Tuning an antibody Fv against a helix-turn-helix regulator from Limosilactobacillus fermentum

The target is a helix-turn-helix transcriptional regulator from Limosilactobacillus fermentum, or possibly one domain of it. The site is mostly helical, with loops at its edges, and the binder is a 236-residue antibody Fv.

Target sequence: MKFPQVGLFIRAQRRQRGWTQQELANRAGVTQPMVARIENGDNTRLTTLSRIAAAFDKKINITFTDTDPGGPS

Starting Fv: VH: QVQLVQSGAEVKKPGASVKVSCKASGYTFIYYGINWVRQATGQGLEWMGGMFPETGRTGYAQKFQGRVTMTTNTAISTAYMELSSLRSEDTAVYYCVRGYGAPEGRPRWILDAPWGQGTLVTVSS VL: QSVLTQPPSASGTPGQRVTISCSGSSSNIGGNTVSWYQQLPGTAPKLLIYSNNLRSSGVPDRFSGSKSGTSASLAIGGLQSEDEADYYCAAVDDSLGGAPVFGGGTRLTVL

Modelled complex:
Amino acid sequence: MKFPQVGLFIRAQRRQRGWTQQELANRAGVTQPMVARIENGDNTRLTTLSRIAAAFDKKINITFTDTDPGGPS
Amino acid sequence: QVQLVQSGAEVKKPGASVKVSCKASGYTFIYYGINWVRQATGQGLEWMGGMFPETGRTGYAQKFQGRVTMTTNTAISTAYMELSSLRSEDTAVYYCVRGYGAPEGRPRWILDAPWGQGTLVTVSS
Amino acid sequence: QSVLTQPPSASGTPGQRVTISCSGSSSNIGGNTVSWYQQLPGTAPKLLIYSNNLRSSGVPDRFSGSKSGTSASLAIGGLQSEDEADYYCAAVDDSLGGAPVFGGGTRLTVL
């Protein structure tokens, strides 16, 4: 399963800072090939995303929403 | 703002132990490493060791192996460095430093910012 | 005896450009990024440069870093009296279990 929106966001945040993929990898405590896969939309652990978010001075917020057709929410 | 605030100066006798605290604020504590670097008066910087709070990984410089223990209390975002069997040559300013690197796998201890304000430990008889 | 070698001193006059060298080996600078710290008298070190050539937040663009092979250089253009400080290079050393190593420091005097 791919997550292209997450990958594009991470790439944009990295590029905004002038960081190489290796610099983000160092800051997030992962490998450069892992950063490349995540930026290309590959699946990853929530802990890895949390480390990446921390490297950007950000936090992850995850919300589950109800499925339709149960009515308005 | 990202900040590290250390405990106050200590005066110790040879053979005693000292435990210096470092309270972090302004960032997610468990996703960065905490390192300890010391500097004797008029001397250069010397890395003592580090810890990644997320995994509990520690790494100590060979010179301090067996005398230093680095711990954290993640509930209060605080790191500790304890140095035992103190000698006069341990008189120095001790800094905590936020870092990053590899919390798992092959260790890497990359120093970053901020540095704490420093804690003077004086060892004299 | 630091693992990384820096000149023990450097000097310049206001407005000049000064460079500070940092020499290492393949196990540290050759394979890992270089950082530079400024230490004003009586204060904690302050990060100036990380990842070889990126400036830390709030650091003026007259500070620049570079790396070539197993050596690195810090350049300070438009030298000012407040630049008088000790400067340290640092890098991870793979032969020491990924520990950071420092240069011996360079004391910069502004004449």
């Amino acid at each position: 399963m791919k997550f292209p929106q997450v990958g594009l966001f991470i790439r944009a945040q990295r590029r905004q800072r002038g960081w190489t993929q290796q610099e983000l990898a160092n800051r997030a405590g992962v490998t450069q090939p892992m950063v490349a896969r995540i930026e290309n939309g590959d699946n990853t652990r929530l802990t890895t995303l949390s480390r990446i978010a921390a490297a950007f001075d950000k936090k992850i917020n995850i919300t589950f929403t109800d499925t339709d057709p149960g009515g308005p929410s | 703002q990202v900040q590290l605030v250390q405990s106050g100066a200590e005066v110790k006798k040879p053979g005693a132990s000292v435990k210096v605290s470092c309270k972090a604020s302004g960032y997610t504590f468990i996703y960065y490493g905490i390192n300890w670097v010391r500097q004797a008066t008029g001397q250069g910087l010397e890395w003592m060791g580090g810890m990644f709070p997320e995994t509990g990984r520690t790494g100590y410089a060979q010179k301090f192996q067996g005398r230093v223990t680095m711990t954290t209390n993640t509930a209060i975002s605080t790191a500790y460095m304890e140095l035992s069997s103190l000698r006069s040559e341990d008189t120095a300013v001790y800094y905590c430093v936020r870092g990053y690197g590899a919390p798992e796998g092959r260790p890497r201890w990359i120093l970053d910012a901020p540095w704490g304000q420093g804690t003077l430990v004086t060892v004299s008889s | 005896q630091s693992v990384l070698t820096q000149p023990p001193s450097a000097s310049g006059t206001p407005g000049q450009r000064v460079t500070i060298s940092c020499s290492g080996s393949s196990s540290n600078i050759g394979g890992n990024t270089v950082s530079w710290y400024q230490q004003l008298p009586g204060t904690a070190p302050k990060l100036l440069i990380y990842s070889n050539n990126l400036r830390s937040s709030g650091v003026p663009d007259r500070f620049s870093g570079s790396k070539s092979g197993t050596s690195a250089s810090l350049a300070i253009g438009g030298l000012q009296s407040e630049d008088e400080a000790d400067y340290y290079c640092a890098a991870v050393d793979d032969s020491l279990g990924g520990a950071p190593v420092f240069g011996g420091g360079t004391r910069l005097t502004v004449l």

Numbering is sequential along each chain. H: and L: mark the binder's heavy and light chains, and residues without a prefix belong to the target. The site takes in R17, E23, N26, R27, S50, R51 and A54 on helices, plus G18, W19, G29, D57 and K59 in loops.

Every structure here, and every rise, fall or tie in binding, is computed rather than measured. Each variant is built on, and compared with, the best design so far, which I call the incumbent.

1. H:Y31G with H:T55D. The way I see it, this pair is a predicted loss for binding. In the starting design, H:Y31 of CDR-H1 lies against S50, R51 and A54, while H:T55 in CDR-H2 has no lasting contact with the target. The variant yields no trustworthy pose, so its contacts are unknown. Glycine removes the packing surface and aspartate adds a charge, and either could be responsible. The starting design remains the incumbent.

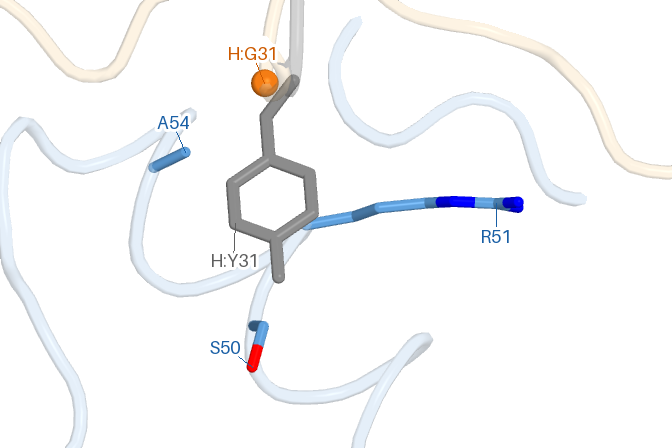
H:Y31G overlaid on the earlier design's pose beside S50, R51 and A54, with the old side chain in gray, the new one in orange and target residues in blue. Each close-up shows one of several predicted models, with close polar atoms joined by dashes; the discussion ignores those that don't recur across predictions.

2. H:Y32E with H:Y100W. The sequence containing these substitutions is predicted to bind more loosely. H:Y32 in CDR-H1 rests on A54 and hydrogen bonds to its backbone. H:Y100 in CDR-H3 hydrogen bonds to E23 and packs against N26 and R27. Again the complex cannot be modelled with confidence. Glutamate cannot normally donate a hydrogen bond, and tryptophan is bulkier than tyrosine, so both are plausible suspects. Neither is kept.

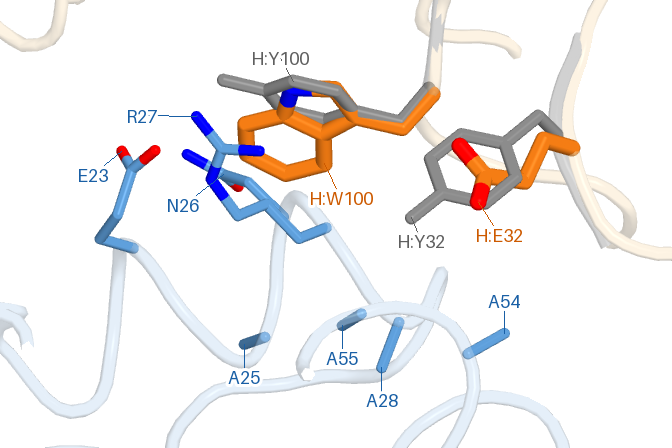
H:Y100W and H:Y32E overlaid on the earlier design's pose, with E23, N26, R27 and A54 among the target residues drawn.

3. H:Y32H. In the model, this appears to boost binding. Histidine keeps both the hydrogen bond to the A54 backbone and the packing on A54. It is a smaller aromatic ring that can still donate a hydrogen bond, so it may simply fit better, but the unchanged contacts do not explain the gain. This variant becomes the incumbent.

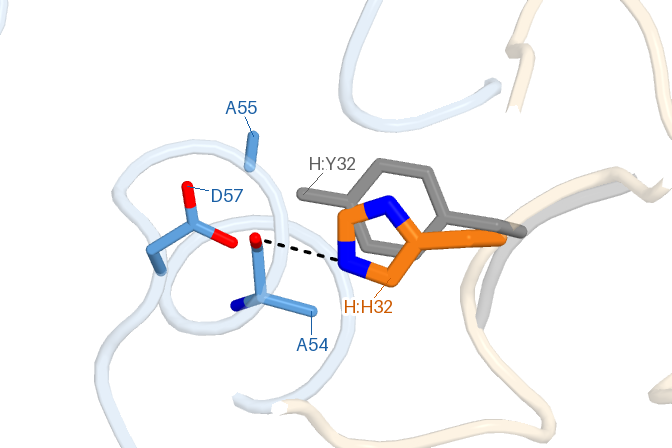
H:Y32H with target residues A54, A55 and D57.

4. H:T28Y with H:Y100Q. The predicted outcome is a loss of affinity. H:T28 in CDR-H1 only grazes K59, whereas tyrosine settles against A54 and K59. Glutamine at H:100 keeps the packing on R27 but gives up N26 and the hydrogen bond to E23. Nearby, H:G101 gains a backbone hydrogen bond with R27, and H:P103 leaves G29. The cost could come from either site, and the incumbent stands.

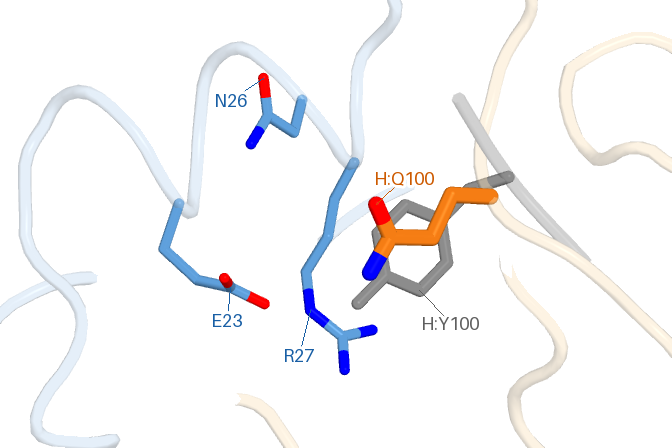
H:Y100Q with target residues E23, N26 and R27.

5. H:R98G. Computationally, this seems to hurt binding badly. H:R98, at the base of CDR-H3, forms a salt bridge with D57, and with glycine there no reliable pose emerges. I infer that the charge pair helps anchor the Fv, although a flexible glycine could also unsettle the loop itself. The arginine stays.

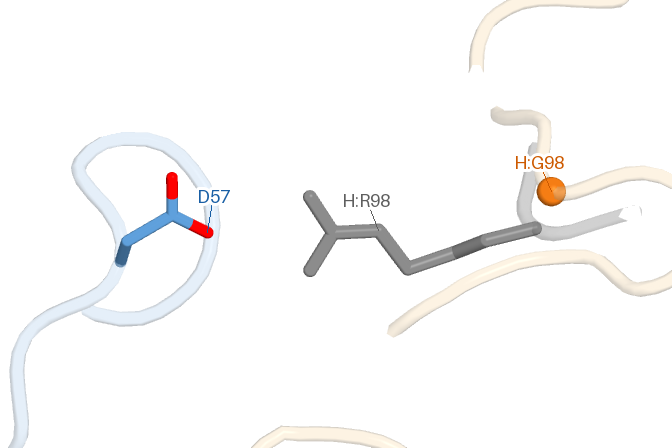
H:R98G with target residue D57.

6. H:D112Y with L:L54V. As I read the prediction, this is a non-event for binding. H:D112 in CDR-H3 trades its salt bridge with R27 for a tyrosine that hydrogen bonds to that arginine and packs against it. L:L54 in CDR-L2 brushes R17, G18 and W19, and valine brushes only R17 and G18. H:Y100 and L:S51 gain packing on E23, and H:G101 gains the backbone bond with R27. Meanwhile H:P103 loses G29 and H:E104 loses its salt bridge with R51. The gains and losses may cancel, and neither substitution is carried forward.

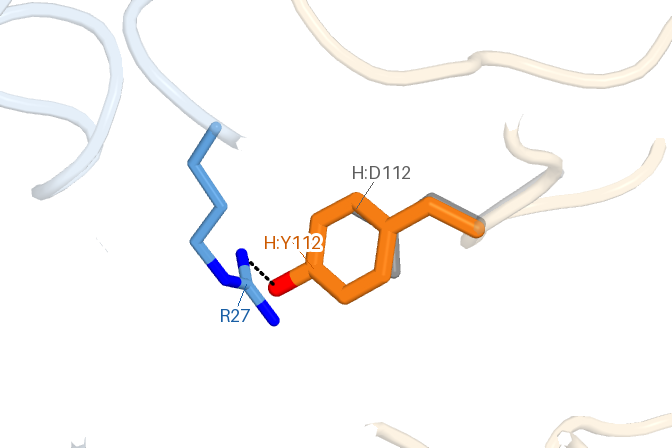
H:D112Y with target residue R27.

7. H:Y31L. The leucine version is expected to bind about as tightly as the incumbent. It still packs on S50 and A54, though it no longer does so on R51. That suggests a sizeable nonpolar side chain is enough here, with neither the ring nor the hydroxyl essential. With nothing gained, tyrosine stays.

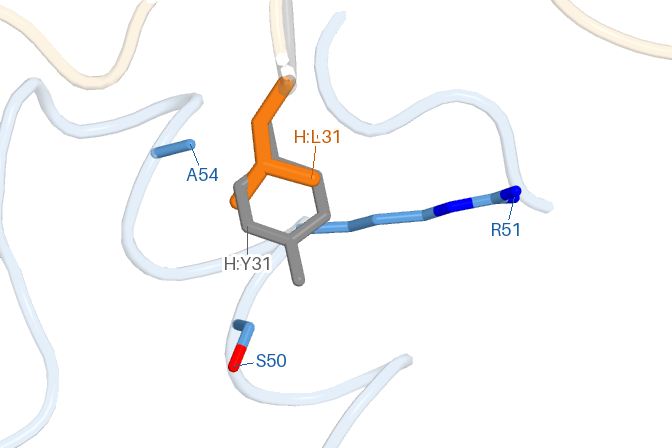
H:Y31L with target residues S50, R51 and A54.

8. H:Y31E. This appears to compromise predicted binding severely. The tyrosine's packing on S50, R51 and A54 gives way to a complex that cannot be placed with any certainty. Glutamate might look like a partner for R51, but H:E54 and H:E104 already pair with that arginine in the starting design. Since leucine is tolerated, my inference is that this spot needs nonpolar cover and accommodates another acid poorly. The substitution is dropped.

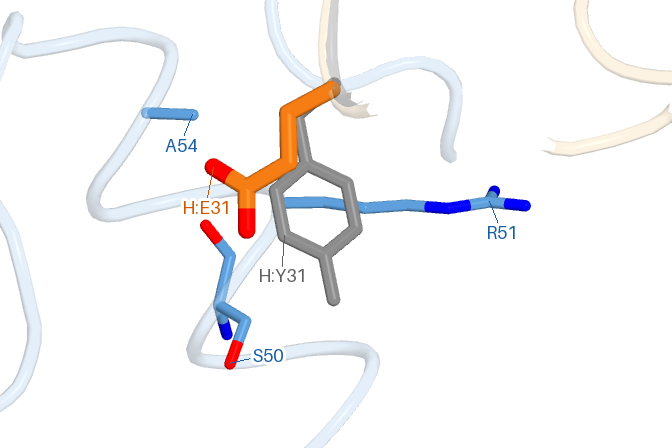
H:Y31E overlaid on the earlier design's pose beside S50, R51 and A54.

9. H:Y100T. The predicted outcome is essentially no change in affinity. Threonine retains the packing on R27 but loses N26 and the hydrogen bond to E23. H:G101 picks up the backbone bond with R27, while H:P103 comes off G29 and L:Y50 stops packing on R27. Evidently the model can do without tyrosine here. Glutamine makes much the same contacts in variant 4, which casts some suspicion on H:T28Y in that pair. The incumbent is unchanged.

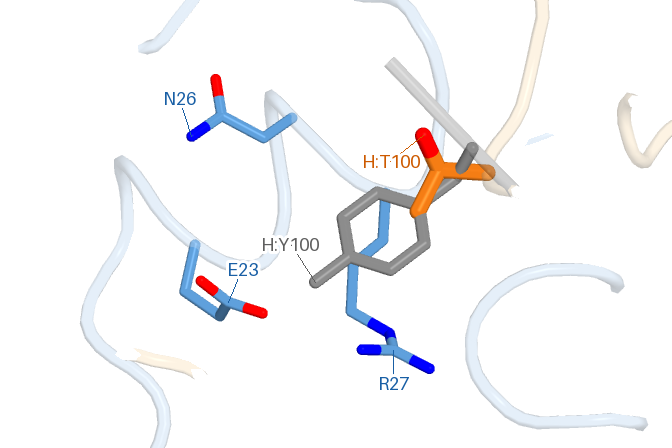
H:Y100T with target residues E23, N26 and R27.

10. H:P103S. This seems not to matter for computed binding. The CDR-H3 proline packs on G29, serine hardly reaches it, and L:Y50 again loses its packing on R27. Neither the G29 contact nor proline's rigidity looks important, but serine offers no advantage and is not adopted.

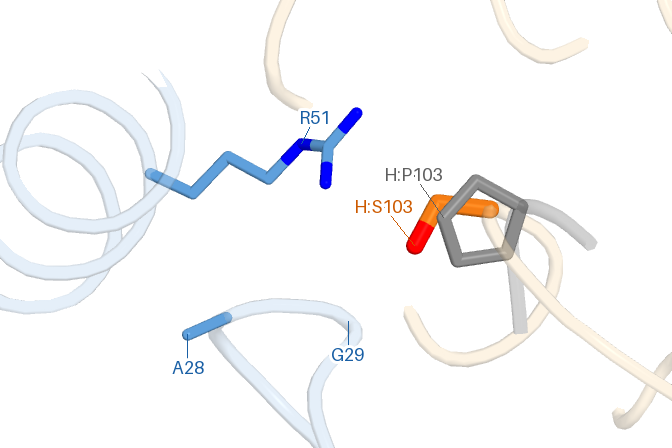
H:P103S with target residues A28, G29 and R51.

11. H:E54A with H:P103R. To my eye, the prediction is a loss for binding. Alanine removes the salt bridge from H:E54 in CDR-H2 to R51 and makes no stable contact in its place. Arginine at H:103 still packs on G29 but brings a positive charge close to R51, and the H:E104 salt bridge disappears too. R51 thus loses acidic partners and acquires a repulsive neighbour. That is a reasonable explanation, though it cannot apportion blame between the substitutions. Both are discarded.

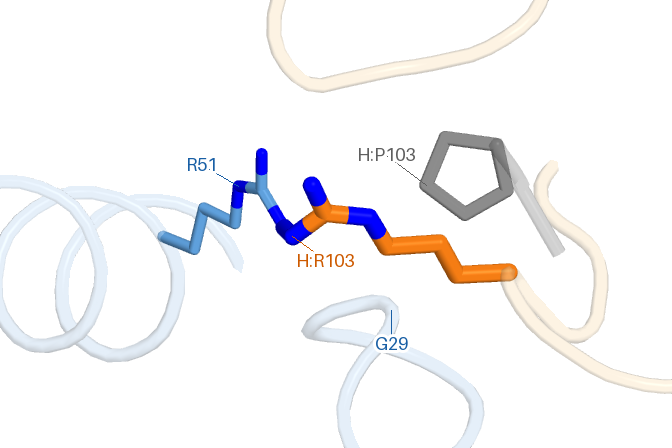
H:P103R with target residues G29 and R51.

12. H:Y31F with H:I34M. The sequence containing this pair is predicted to bind much more tightly. Phenylalanine covers S50, R51 and A54 just as tyrosine does, and H:34 in CDR-H1 has no persistent target contact as either isoleucine or methionine. Elsewhere, H:Y100 adds packing on E23, H:G101 gains the backbone bond with R27, and H:P103 leaves G29. Those same shifts occur in the neutral variant 6, so they hardly account for the gain. Removing the hydroxyl may suit a patch that prefers nonpolar cover, or methionine may reseat the loop from beneath, but neither is tested alone. Both enter the new incumbent.

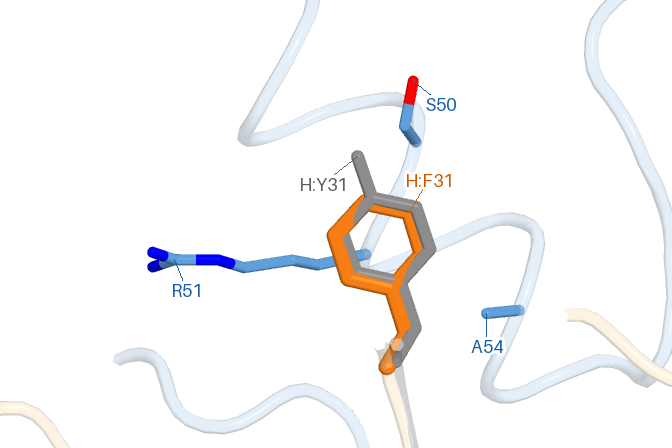
H:Y31F with target residues S50, R51 and A54.

13. L:G31S. By the calculation, this appears to be neutral. Neither glycine nor serine at this CDR-L1 position engages the target consistently, so a small polar addition presumably has little to act on. The glycine is retained.

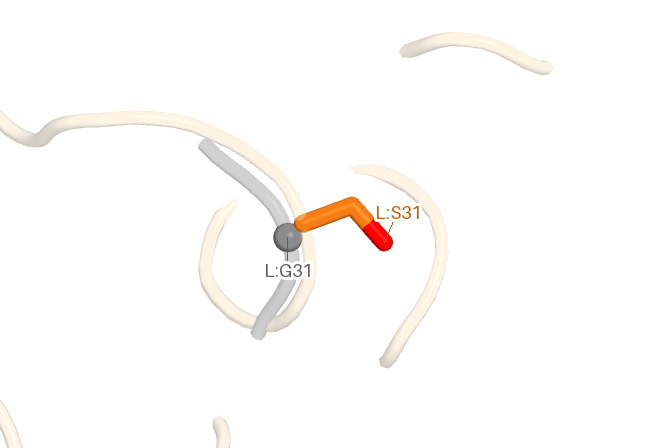
L:G31S, with no target residue close enough to be drawn.

14. H:T28L. The predicted outcome is a large loss of affinity. Threonine in the incumbent only skims A54 and K59, while leucine packs against K59. More contact with a worse result is not something the contacts explain. Leucine may crowd the edge of the site, or threonine may help shape CDR-H1. Either idea also fits the tyrosine in variant 4. Threonine stays.

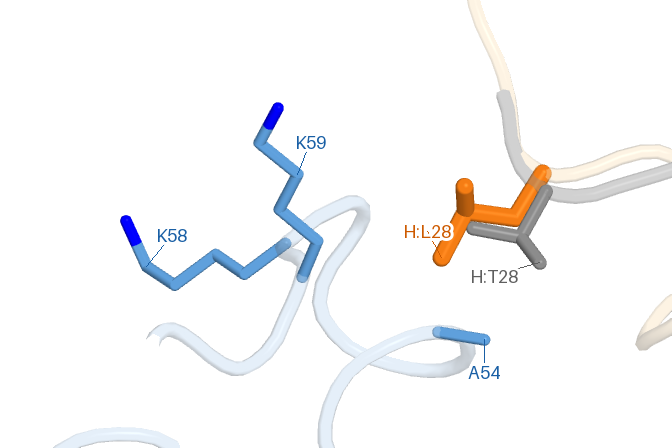
H:T28L with target residues A54, K58 and K59.

15. H:T55N with L:G31S. In the modelling, this seems to hurt binding considerably. Neither position holds a steady target contact before or after, so the interface offers no explanation. Because L:G31S alone is neutral, the loss points to H:T55N or to the combination. An indirect effect on CDR-H2, next to H:E54, is conceivable, and it would mean H:T55D may also contribute in variant 1. The pair is left out.

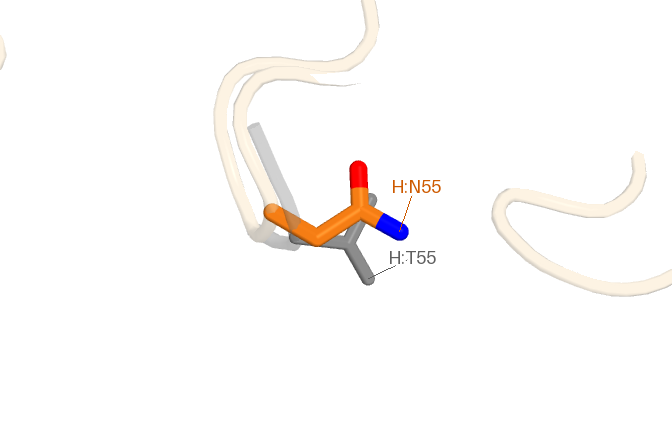
H:T55N, with no target residue near enough to appear.

16. H:Y100F with H:G101E. The way I see it, this is a heavy predicted loss for binding. In the incumbent, H:Y100 hydrogen bonds to E23 and R27 and packs on E23, N26 and R27. Phenylalanine keeps only the packing on N26 and R27. Glutamate at H:101 loses glycine's backbone bond with R27 and merely grazes N26, which H:P103 now packs against. Glycine may permit a backbone shape that glutamate resists. The lost hydroxyl may matter as well, although the earlier tolerance of threonine argues against blaming the E23 bond alone. Neither substitution is kept.

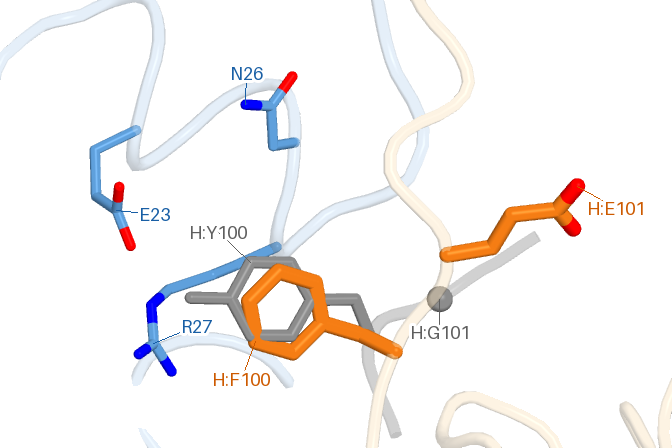
H:Y100F and H:G101E with target residues E23, N26 and R27.

The best design overall is variant 12, carrying H:Y31F, H:Y32H and H:I34M. It is predicted to bind far better than the starting Fv, and its interface is modelled with confidence.

Final Fv: VH: QVQLVQSGAEVKKPGASVKVSCKASGYTFIFHGMNWVRQATGQGLEWMGGMFPETGRTGYAQKFQGRVTMTTNTAISTAYMELSSLRSEDTAVYYCVRGYGAPEGRPRWILDAPWGQGTLVTVSS VL: QSVLTQPPSASGTPGQRVTISCSGSSSNIGGNTVSWYQQLPGTAPKLLIYSNNLRSSGVPDRFSGSKSGTSASLAIGGLQSEDEADYYCAAVDDSLGGAPVFGGGTRLTVL

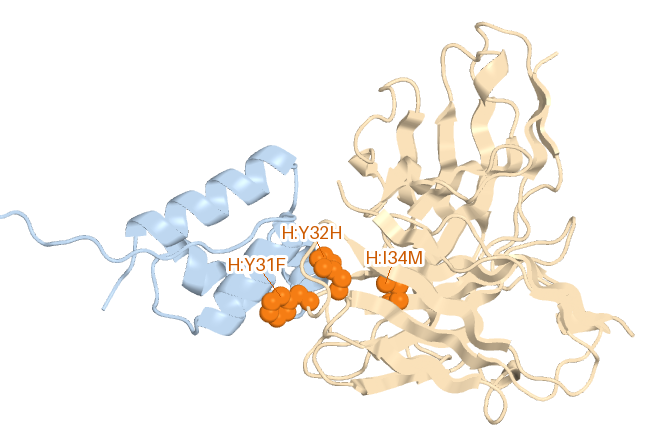
The whole final complex, with the target in pale blue, the binder in pale orange and the side chains that differ from the start as orange spheres.

So what does this target want? Over S50, R51 and A54, the predictions favor a sizeable, largely nonpolar side chain at H:31, with phenylalanine accompanied by H:M34 doing best. They prefer histidine to tyrosine at H:32 for the hydrogen bond to the A54 backbone. They also favor keeping opposite charges paired, most clearly H:R98 with D57 and probably H:E54 with R51.

Around E23, N26 and R27, the favored arrangement uses H:Y100 for hydrogen bonds and packing, H:G101 for a backbone bond, and H:D112 for a salt bridge with R27. Framework residue L:Y50 supports it by hydrogen bonding to W19 and packing on R27, as does L:S51 by bonding to E23. There is some latitude here, since threonine at H:100, serine at H:103 and tyrosine at H:112 each appear in a neutral variant.

The predictions argue against an acid at H:31, glycine at H:98 and leucine at H:28. With less certainty, because these come from paired substitutions, they also discourage a positive charge beside R51, replacing H:G101, and changing H:T55 even though it makes no steady contact with the target.